Substitutions in a minibinder against a MarR family protein from Acidithrix

The target is a MarR family protein from Acidithrix: MLNEGIWLNQREQNAWRKFLTLNALLMSRLDADLVAAHSISLAEYEVLVHLSEALGGTMRMSALANACFVSRSGLTRRLEHMVAAGFVEKTTCPTDRRGMNATITPLGFDKLNEAAPTHVNGVRRYFLSKYDEADLDILTIFVDRPIEELESVAVATSECDSARCPSLS

The starting design is a 66-residue minibinder: SFREYIEELLQEALEAHENGASAEEMYEYRGAIFKVIRKNPSLSTKEKIAFMNLVNGFFRKNIFGL

Computed backbone of the complex, before any changes:
């Protein structure tokens, strides 16, 4: 039976399944290494990175959820353990009590610094070390093609949330 | 001033980096600077976060070009 055009052909299916397998194996291993060494998940590490880069260490919950590519409810659950551990604080928006902000604490900065070598070494060991500079340039070009379209949709939707908490005083 | 002290520590870290210090040594450097900030009793929590944010930005921009 030949490919009918609405299904993936053999080359497409192989590429797609390899991408999915790589993503699952890589994310699972990076997560396991962080949990074992530092008692934080990869998802929690990602939150610390975003907050550490934000002005005043603070982001609106909606912006943070967008940056992490998760739902607001998914982010709230992710933050529960981080708040309990003292790495992140949640506060209400000064101009909208329904709005919430997340702020990295000094302990959160310390935890990020302790965990970062484990994460960076893992990314390099499990993935980047398999490629020379030319390979990495090609990879960047190939992944940018779909990312550019997908990010244009995400940027358009995220701009709507700024009106609910337009500034932090 | 404490800010001048932090800026001196950041320049020392940059010099160590430029002289070939390993990435692990640079994380230890940043950790030591974070400890100095965290342990300063004259800083409010908001001030500690501001200094740590500044240090993190300096390291990311000038030392860790991941």
């Amino acid at each position: 039976m030949l490919n009918e055009g609405i299904w993936l052909n053999q080359r497409e299916q192989n590429a797609w399944r390899k991408f999915l397998t790589l993503n699952a194996l890589l994310m699972s291993r990076l997560d396991a290494d962080l949990v074992a060494a530092h008692s934080i998940s990869l998802a929690e590490y990602e939150v610390l990175v975003h907050l550490s880069e934000a002005l005043g260490g603070t982001m609106r919950m909606s912006a943070l959820a967008n940056a992490c590519f998760v739902s607001r409810s998914g982010l709230t659950r992710r933050l529960e353990h981080m708040v309990a551990a003292g790495f992140v604080e949640k506060t209400t928006c000064p101009t909208d009590r329904r709005g919430m902000n997340a702020t990295i604490t000094p302990l959160g900065f310390d935890k990020l610094n302790e965990a970062a070598p484990t994460h960076v070494n893992g990314v390099r060991r499990y993935f980047l070390s398999k490629y020379d500079e030319a390979d990495l340039d090609i990879l960047t070009i190939f992944v940018d093609r779909p990312i550019e379209e997908l990010e244009s949709v995400a940027v358009a939707t995220s701009e709507c949330d700024s009106a609910r908490c337009p500034s932090l005083s | 001033s404490f800010r001048e002290y932090i800026e001196e520590l950041l320049q020392e870290a940059l010099e160590a980096h430029e002289n070939g210090a390993s990435a692990e040594e640079m994380y230890e450097y940043r950790g030591a600077i974070f400890k100095v900030i965290r342990k300063n009793p004259s800083l409010s929590t908001k001030e500690k976060i501001a200094f740590m944010n500044l240090v993190n930005g300096f390291f990311r921009k000038n030392i860790f070009g991941l």

All structures and effects come from comparing computed models, and none has been measured.

Relative to the running best, here the starting design, Lys48Tyr + Met52Phe makes the predicted interaction much weaker. In the binder's third helix, Met52 rests against target Pro106 and Phe109, while Lys48 grazes Pro106. The mutant cannot be placed reliably on the target, perhaps because the aromatic rings crowd this patch.

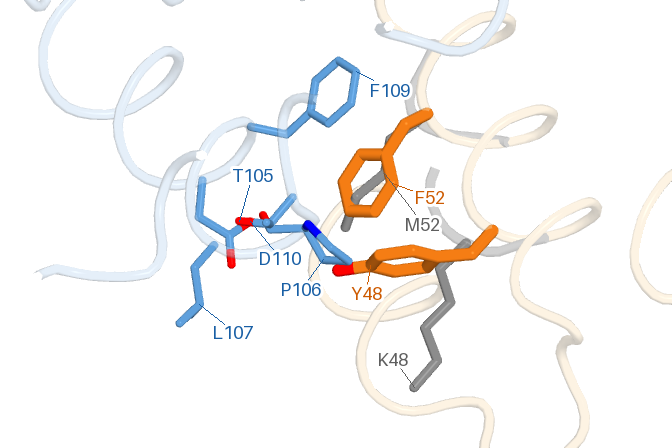
Lys48Tyr + Met52Phe is overlaid on the earlier pose near target Pro106 and Phe109, with old side chains gray, new ones orange and target residues blue. In every panel, a dashed line is a polar contact in that particular model; the text follows the consensus of the predictions, so the two can differ.

Were the binder to take on Arg30Leu + Phe34Leu, the expected result would be a large loss of binding. Both second-helix positions still touch target Asn113, but the hydrogen bond from Arg30 to that residue disappears, as does the packing of Phe34 against target Phe109. Leucine offers neither a polar group nor a ring, and either deficit could matter.

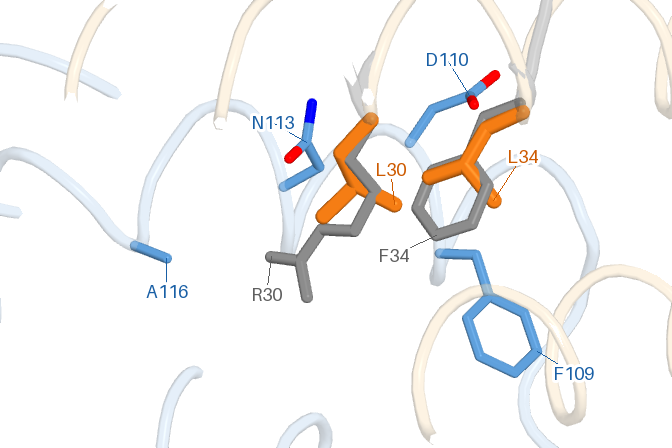
Arg30Leu + Phe34Leu is shown with target Phe109 and Asn113.

The binder is changed by Glu24Ser + Tyr27Leu + Leu66Glu, and the predicted outcome is a steep decline. Like the tyrosine, Leu27 lies against target Ala116 and Pro117 and makes a backbone hydrogen bond to Asn113. Binder positions 24 and 66 have no lasting contact before or after, so the contacts leave the decline unexplained.

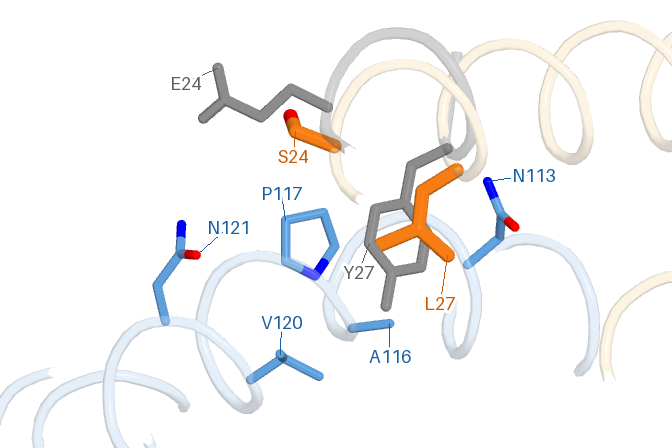
Glu24Ser and Tyr27Leu are shown with target Asn113, Ala116 and Pro117.

Compared with the running best, the Met52Leu + Arg60Leu mutant is judged equivalent in predicted binding and is not carried forward. Leu52 preserves the packing against target Pro106 and Phe109, suggesting that another aliphatic chain of similar size can serve. Leu60 still touches target Glu53 but cannot form the arginine's salt bridge, which appears dispensable here.

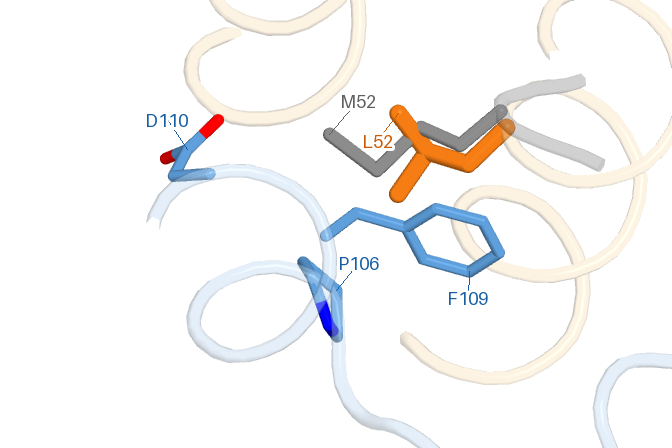
Met52Leu is shown with target Pro106 and Phe109.

Relative to the running best, Phe34Ile + Met52Phe greatly weakens the modelled interaction. The original residues both meet target Phe109, from different helices, and the mutant has no dependable bound arrangement. Removing a ring on one side and adding one on the other may spoil their shared fit.

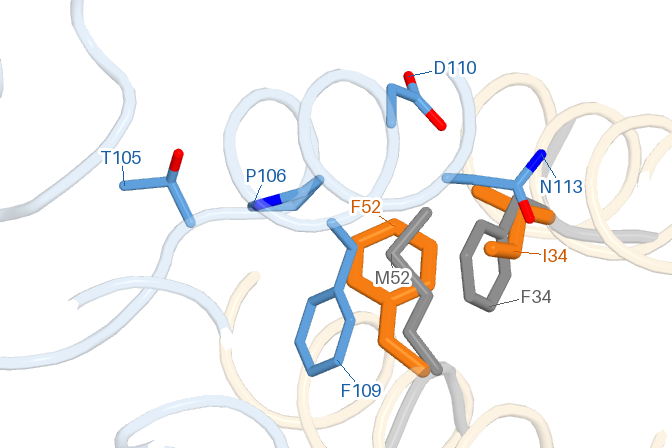
Phe34Ile + Met52Phe is overlaid on the earlier pose near target Pro106, Phe109 and Asn113.

Were the binder to adopt Gly31Ser + Phe34Met, predicted binding would fall sharply. Binder Gly31 lies just within reach of target Asn113, which Phe34 also contacts. The mutant's placement is uncertain, but a new side chain at 31 could crowd the site, and methionine may replace the flat ring poorly.

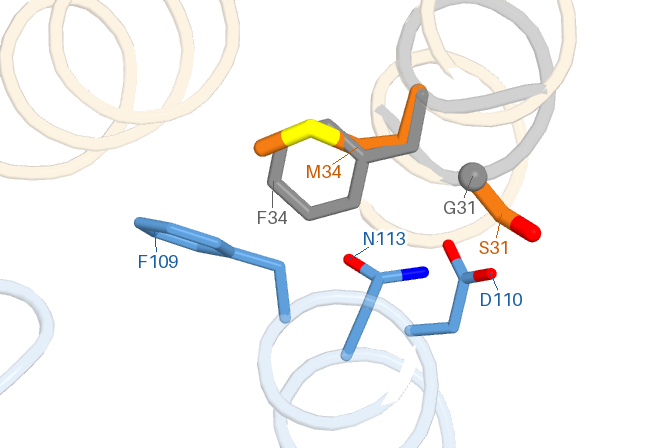
Gly31Ser + Phe34Met is overlaid on the earlier pose near target Phe109 and Asn113.

The substitutions Phe34Thr + Met52Trp + Asn56Thr are made, and the computed outcome is a large decline. They alter both the packing around target Phe109 and the asparagine that hydrogen-bonds to target Ser52. No credible complex emerges, and the effects of a smaller residue at 34, a bulkier one at 52 and a branched one at 56 cannot be separated.

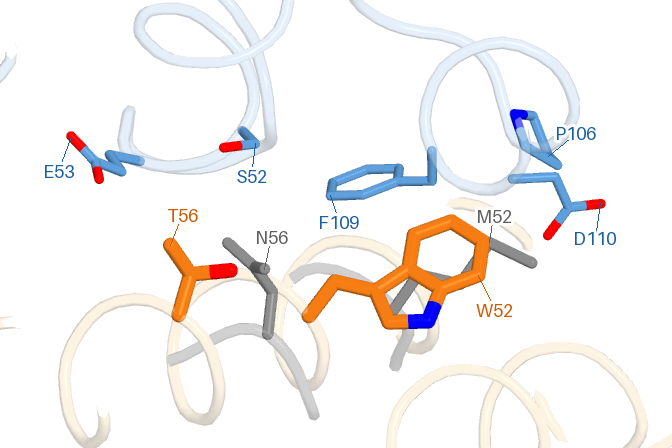
Met52Trp and Asn56Thr are shown with target Ser52, Pro106 and Phe109.

The Arg30Gln + Asn53Trp mutant is predicted to bind better than the running best, and replaces it. Gln30 keeps the hydrogen bond to target Asn113, although the arginine's packing is lost. In the third helix, Trp53 retains hydrogen bonding to the backbone of target Ser52 and Ala54 while adding packing against the loop residues Ala54 and Leu55. Binder Asn56 loses its bond to the target Ser52 backbone but gains contact with Phe109. The indole plausibly helps by pairing a hydrogen-bond donor with a broad nonpolar face, though neither substitution is tested alone.

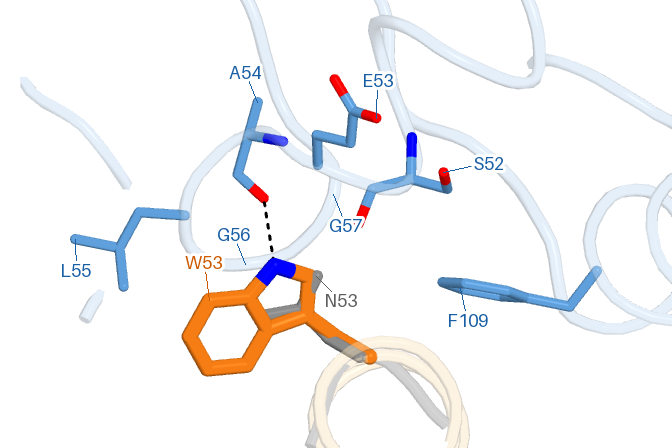
Asn53Trp is shown with target Ser52, Ala54 and Leu55.

Relative to this new running best, Ile49Thr + Leu66Gln makes the predicted interaction stronger, and both substitutions are kept. Ile49 presses against target Thr105 and Pro106, whereas the smaller threonine only skims them and their neighbours. The terminal Gln66 brushes target Glu53. Binder Trp53 now reaches target Phe109, and binder Arg60 loses its salt bridge. Less bulk at 49 may let the tryptophan settle closer, although position 66 could also contribute.

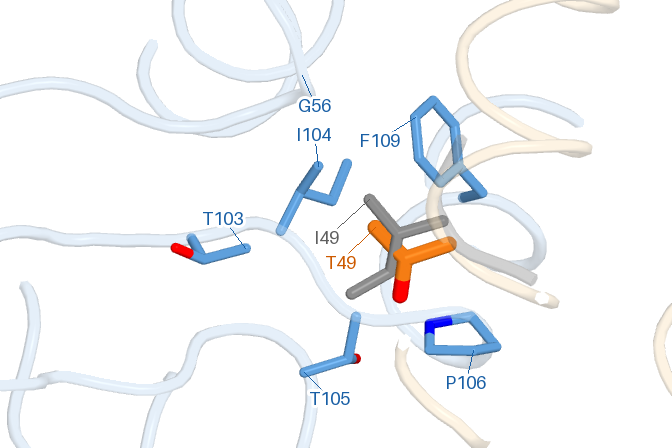
Ile49Thr is shown with target Thr105, Pro106 and Phe109.

Were the binder to take on Arg38Met + Asn56Leu, a large loss of binding would be expected. Arg38 forms a salt bridge with target Asp110, and Asn56 hydrogen-bonds to target Ser52 while touching Phe109. Nonpolar side chains can supply neither polar interaction, which may be why the mutant finds no well-defined position.

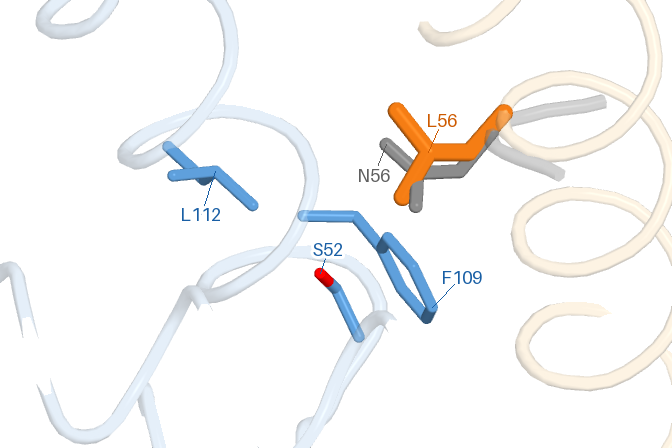
Asn56Leu is shown with target Ser52, Phe109 and Leu112.

The binder receives Lys48His + Gln66Glu, and the predicted outcome is a severe decline. In the running best, Lys48 lies against target Pro106 and Gln66 is near target Glu53. The mutant's own contacts are uncertain, but histidine may lack the lysine's reach, and glutamate could be repelled by Glu53.

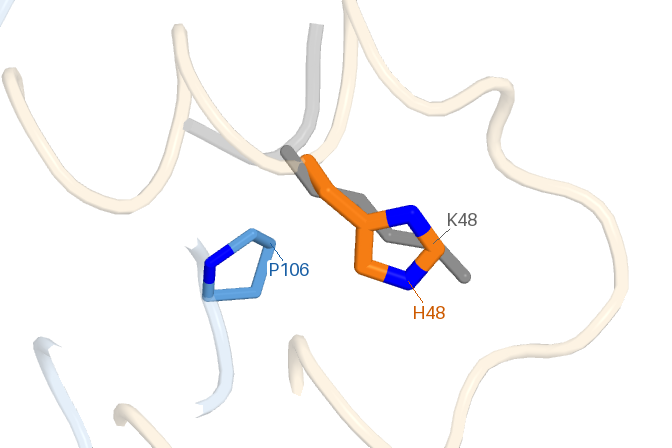
Lys48His is shown with target Pro106.

Set against the running best, the Gln30Asn + Thr45Asp mutant is judged worse in modelled binding. Asn30 keeps the hydrogen bond to target Asn113 and adds packing there, while Asp45 largely gives up the threonine's contact with target Pro106. A carboxylate may be a poor neighbour for the nonpolar proline ring, though its effect is not isolated.

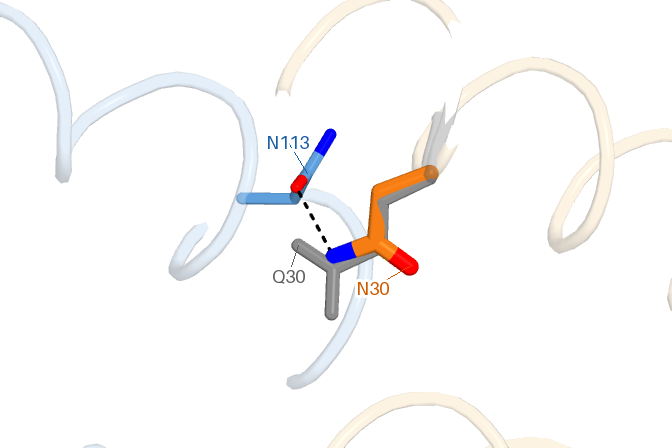
Gln30Asn is shown with target Asn113.

Relative to the running best, Tyr5Arg + Ala23Glu + Leu54Glu strengthens the computed interaction, and all three are carried forward. Ala23, in the second helix, has no persistent contact, but the longer, acidic Glu23 forms a salt bridge with target Arg124. This pairing is the most visible explanation. Binder positions 5 and 54 remain without steady contacts, but could act indirectly.

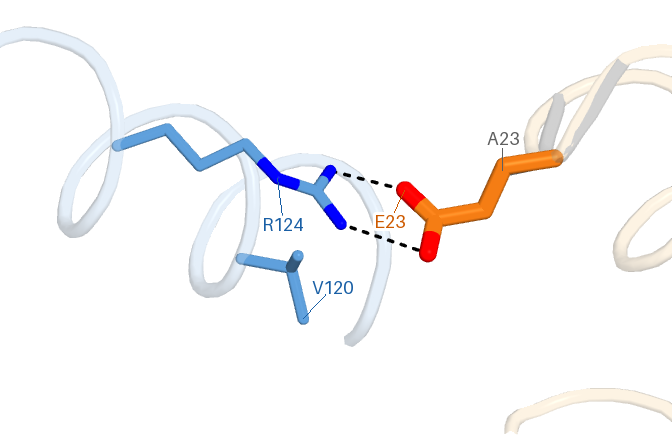
Ala23Glu is shown with target Val120 and Arg124.

Were Met52Arg + Trp53Ser introduced, much of the predicted binding would be lost. Met52 covers target Pro106 and Phe109, and Trp53 spans target Ala54, Leu55, Gly56 and Phe109. The mutant yields no trustworthy complex, plausibly because it puts a charge on a nonpolar patch while removing the large ring beside it.

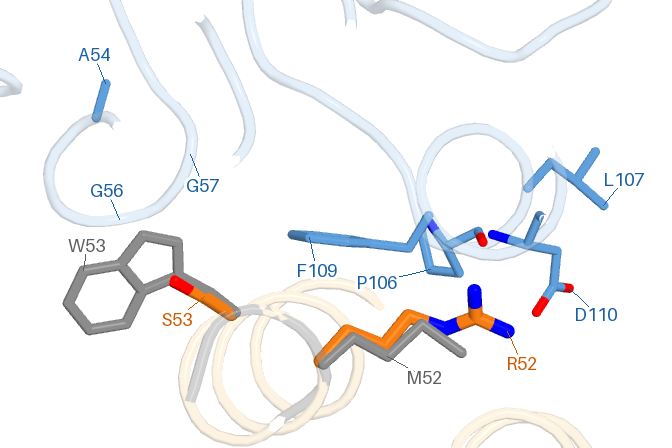
Met52Arg + Trp53Ser is overlaid on the earlier pose near target Ala54, Pro106 and Phe109.

The change Phe34Met + Gln66Met is made, and the modelled outcome is a large decline. Met34 only grazes target Phe109 and Asp110, where phenylalanine sat firmly against Phe109 and Asn113, and binder Tyr27 loses its backbone hydrogen bond to target Asn113. Position 66 has no stable contact in either model, so the missing ring is the likelier cause.

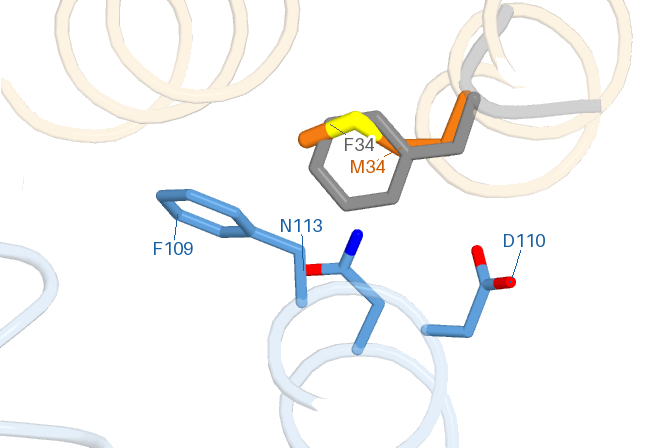
Phe34Met is shown with target Phe109, Asp110 and Asn113.

The Phe34Ala + Lys48Glu mutant is predicted to bind far worse than the running best. Ala34 no longer reaches target Phe109, and the bond between binder Tyr27 and target Asn113 is again lost. Glu48 maintains contact with target Pro106, which points toward position 34, although the charge reversal may add to the cost.

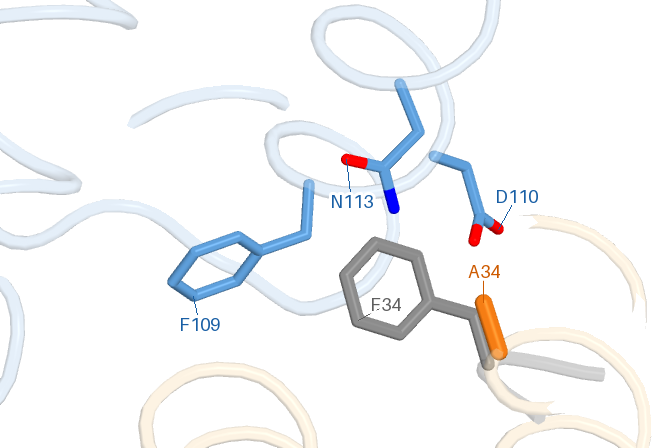
Phe34Ala is shown with target Phe109, Asp110 and Asn113.

Relative to the running best, Gln30Met + Phe34Leu makes the predicted interaction far weaker. Met30 touches target Asn113 without the glutamine's hydrogen bond, and Leu34 touches Asn113 but loses target Phe109. As with Arg30Leu + Phe34Leu, nonpolar contact with Asn113 seems insufficient to replace what is removed.

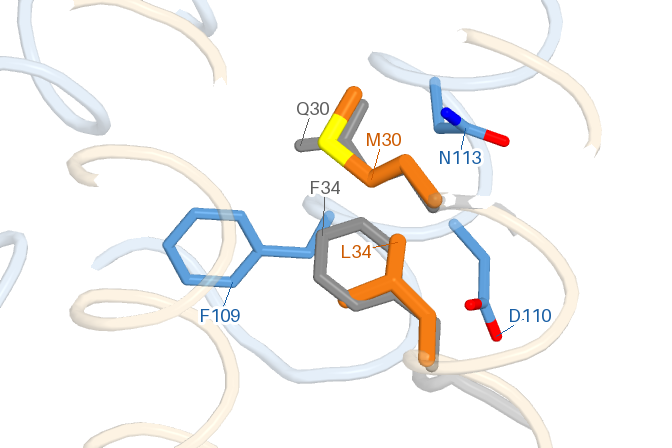
Gln30Met + Phe34Leu is shown with target Phe109 and Asn113.

Were the binder to carry Tyr27Phe + Met52Ser + Trp53Tyr, the expected result would be a major loss of binding. Phe27 keeps the tyrosine's contacts, but the small Ser52 retains target Phe109 without Pro106, and binder Thr45 also loses that proline. Tyr53 still covers the target loop from Ala54 to Gly57, yet no longer hydrogen-bonds to the target backbone. Either the uncovered proline or the missing bonds could account for the result.

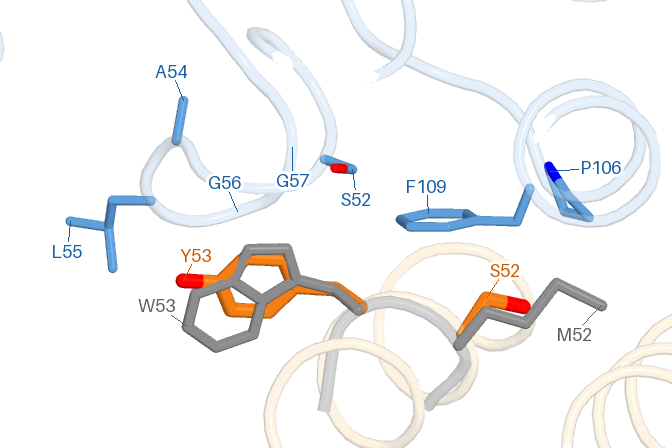
Met52Ser and Trp53Tyr are shown with target Ala54, Leu55, Pro106 and Phe109.

The best design overall carries Tyr5Arg + Ala23Glu + Arg30Gln + Ile49Thr + Asn53Trp + Leu54Glu + Leu66Gln. Its interface is modelled with confidence, and its predicted binding is far better than that of the starting design.

Its sequence is: SFRERIEELLQEALEAHENGASEEEMYEYQGAIFKVIRKNPSLSTKEKTAFMWEVNGFFRKNIFGQ

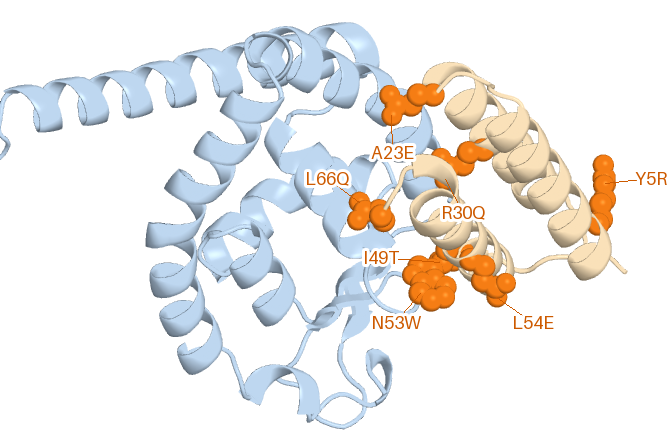
The final complex is shown with the target pale blue, the binder pale orange and side chains that differ from the start as orange spheres.

The predictions favor a binder that surrounds target Pro106 and Phe109 with well-fitted nonpolar side chains. This means phenylalanine at binder position 34, a medium aliphatic residue such as methionine or leucine at 52, and tryptophan at 53, where it both covers the target loop and hydrogen-bonds to the backbone. Binder Thr45 and Lys48 add contact with the proline, and a small threonine suits 49. Around this core, the favored designs place a hydrogen-bonding side chain at 30 for target Asn113, arginine at 38 for target Asp110 and glutamate at 23 for target Arg124, whereas a salt bridge to target Glu53 appears optional.

The predictions argue against replacing binder Phe34, putting aromatic, charged or very small residues at 52, or removing the polar groups at 30, 38 and 56. Because every mutant combines substitutions, these preferences for individual positions remain inferences.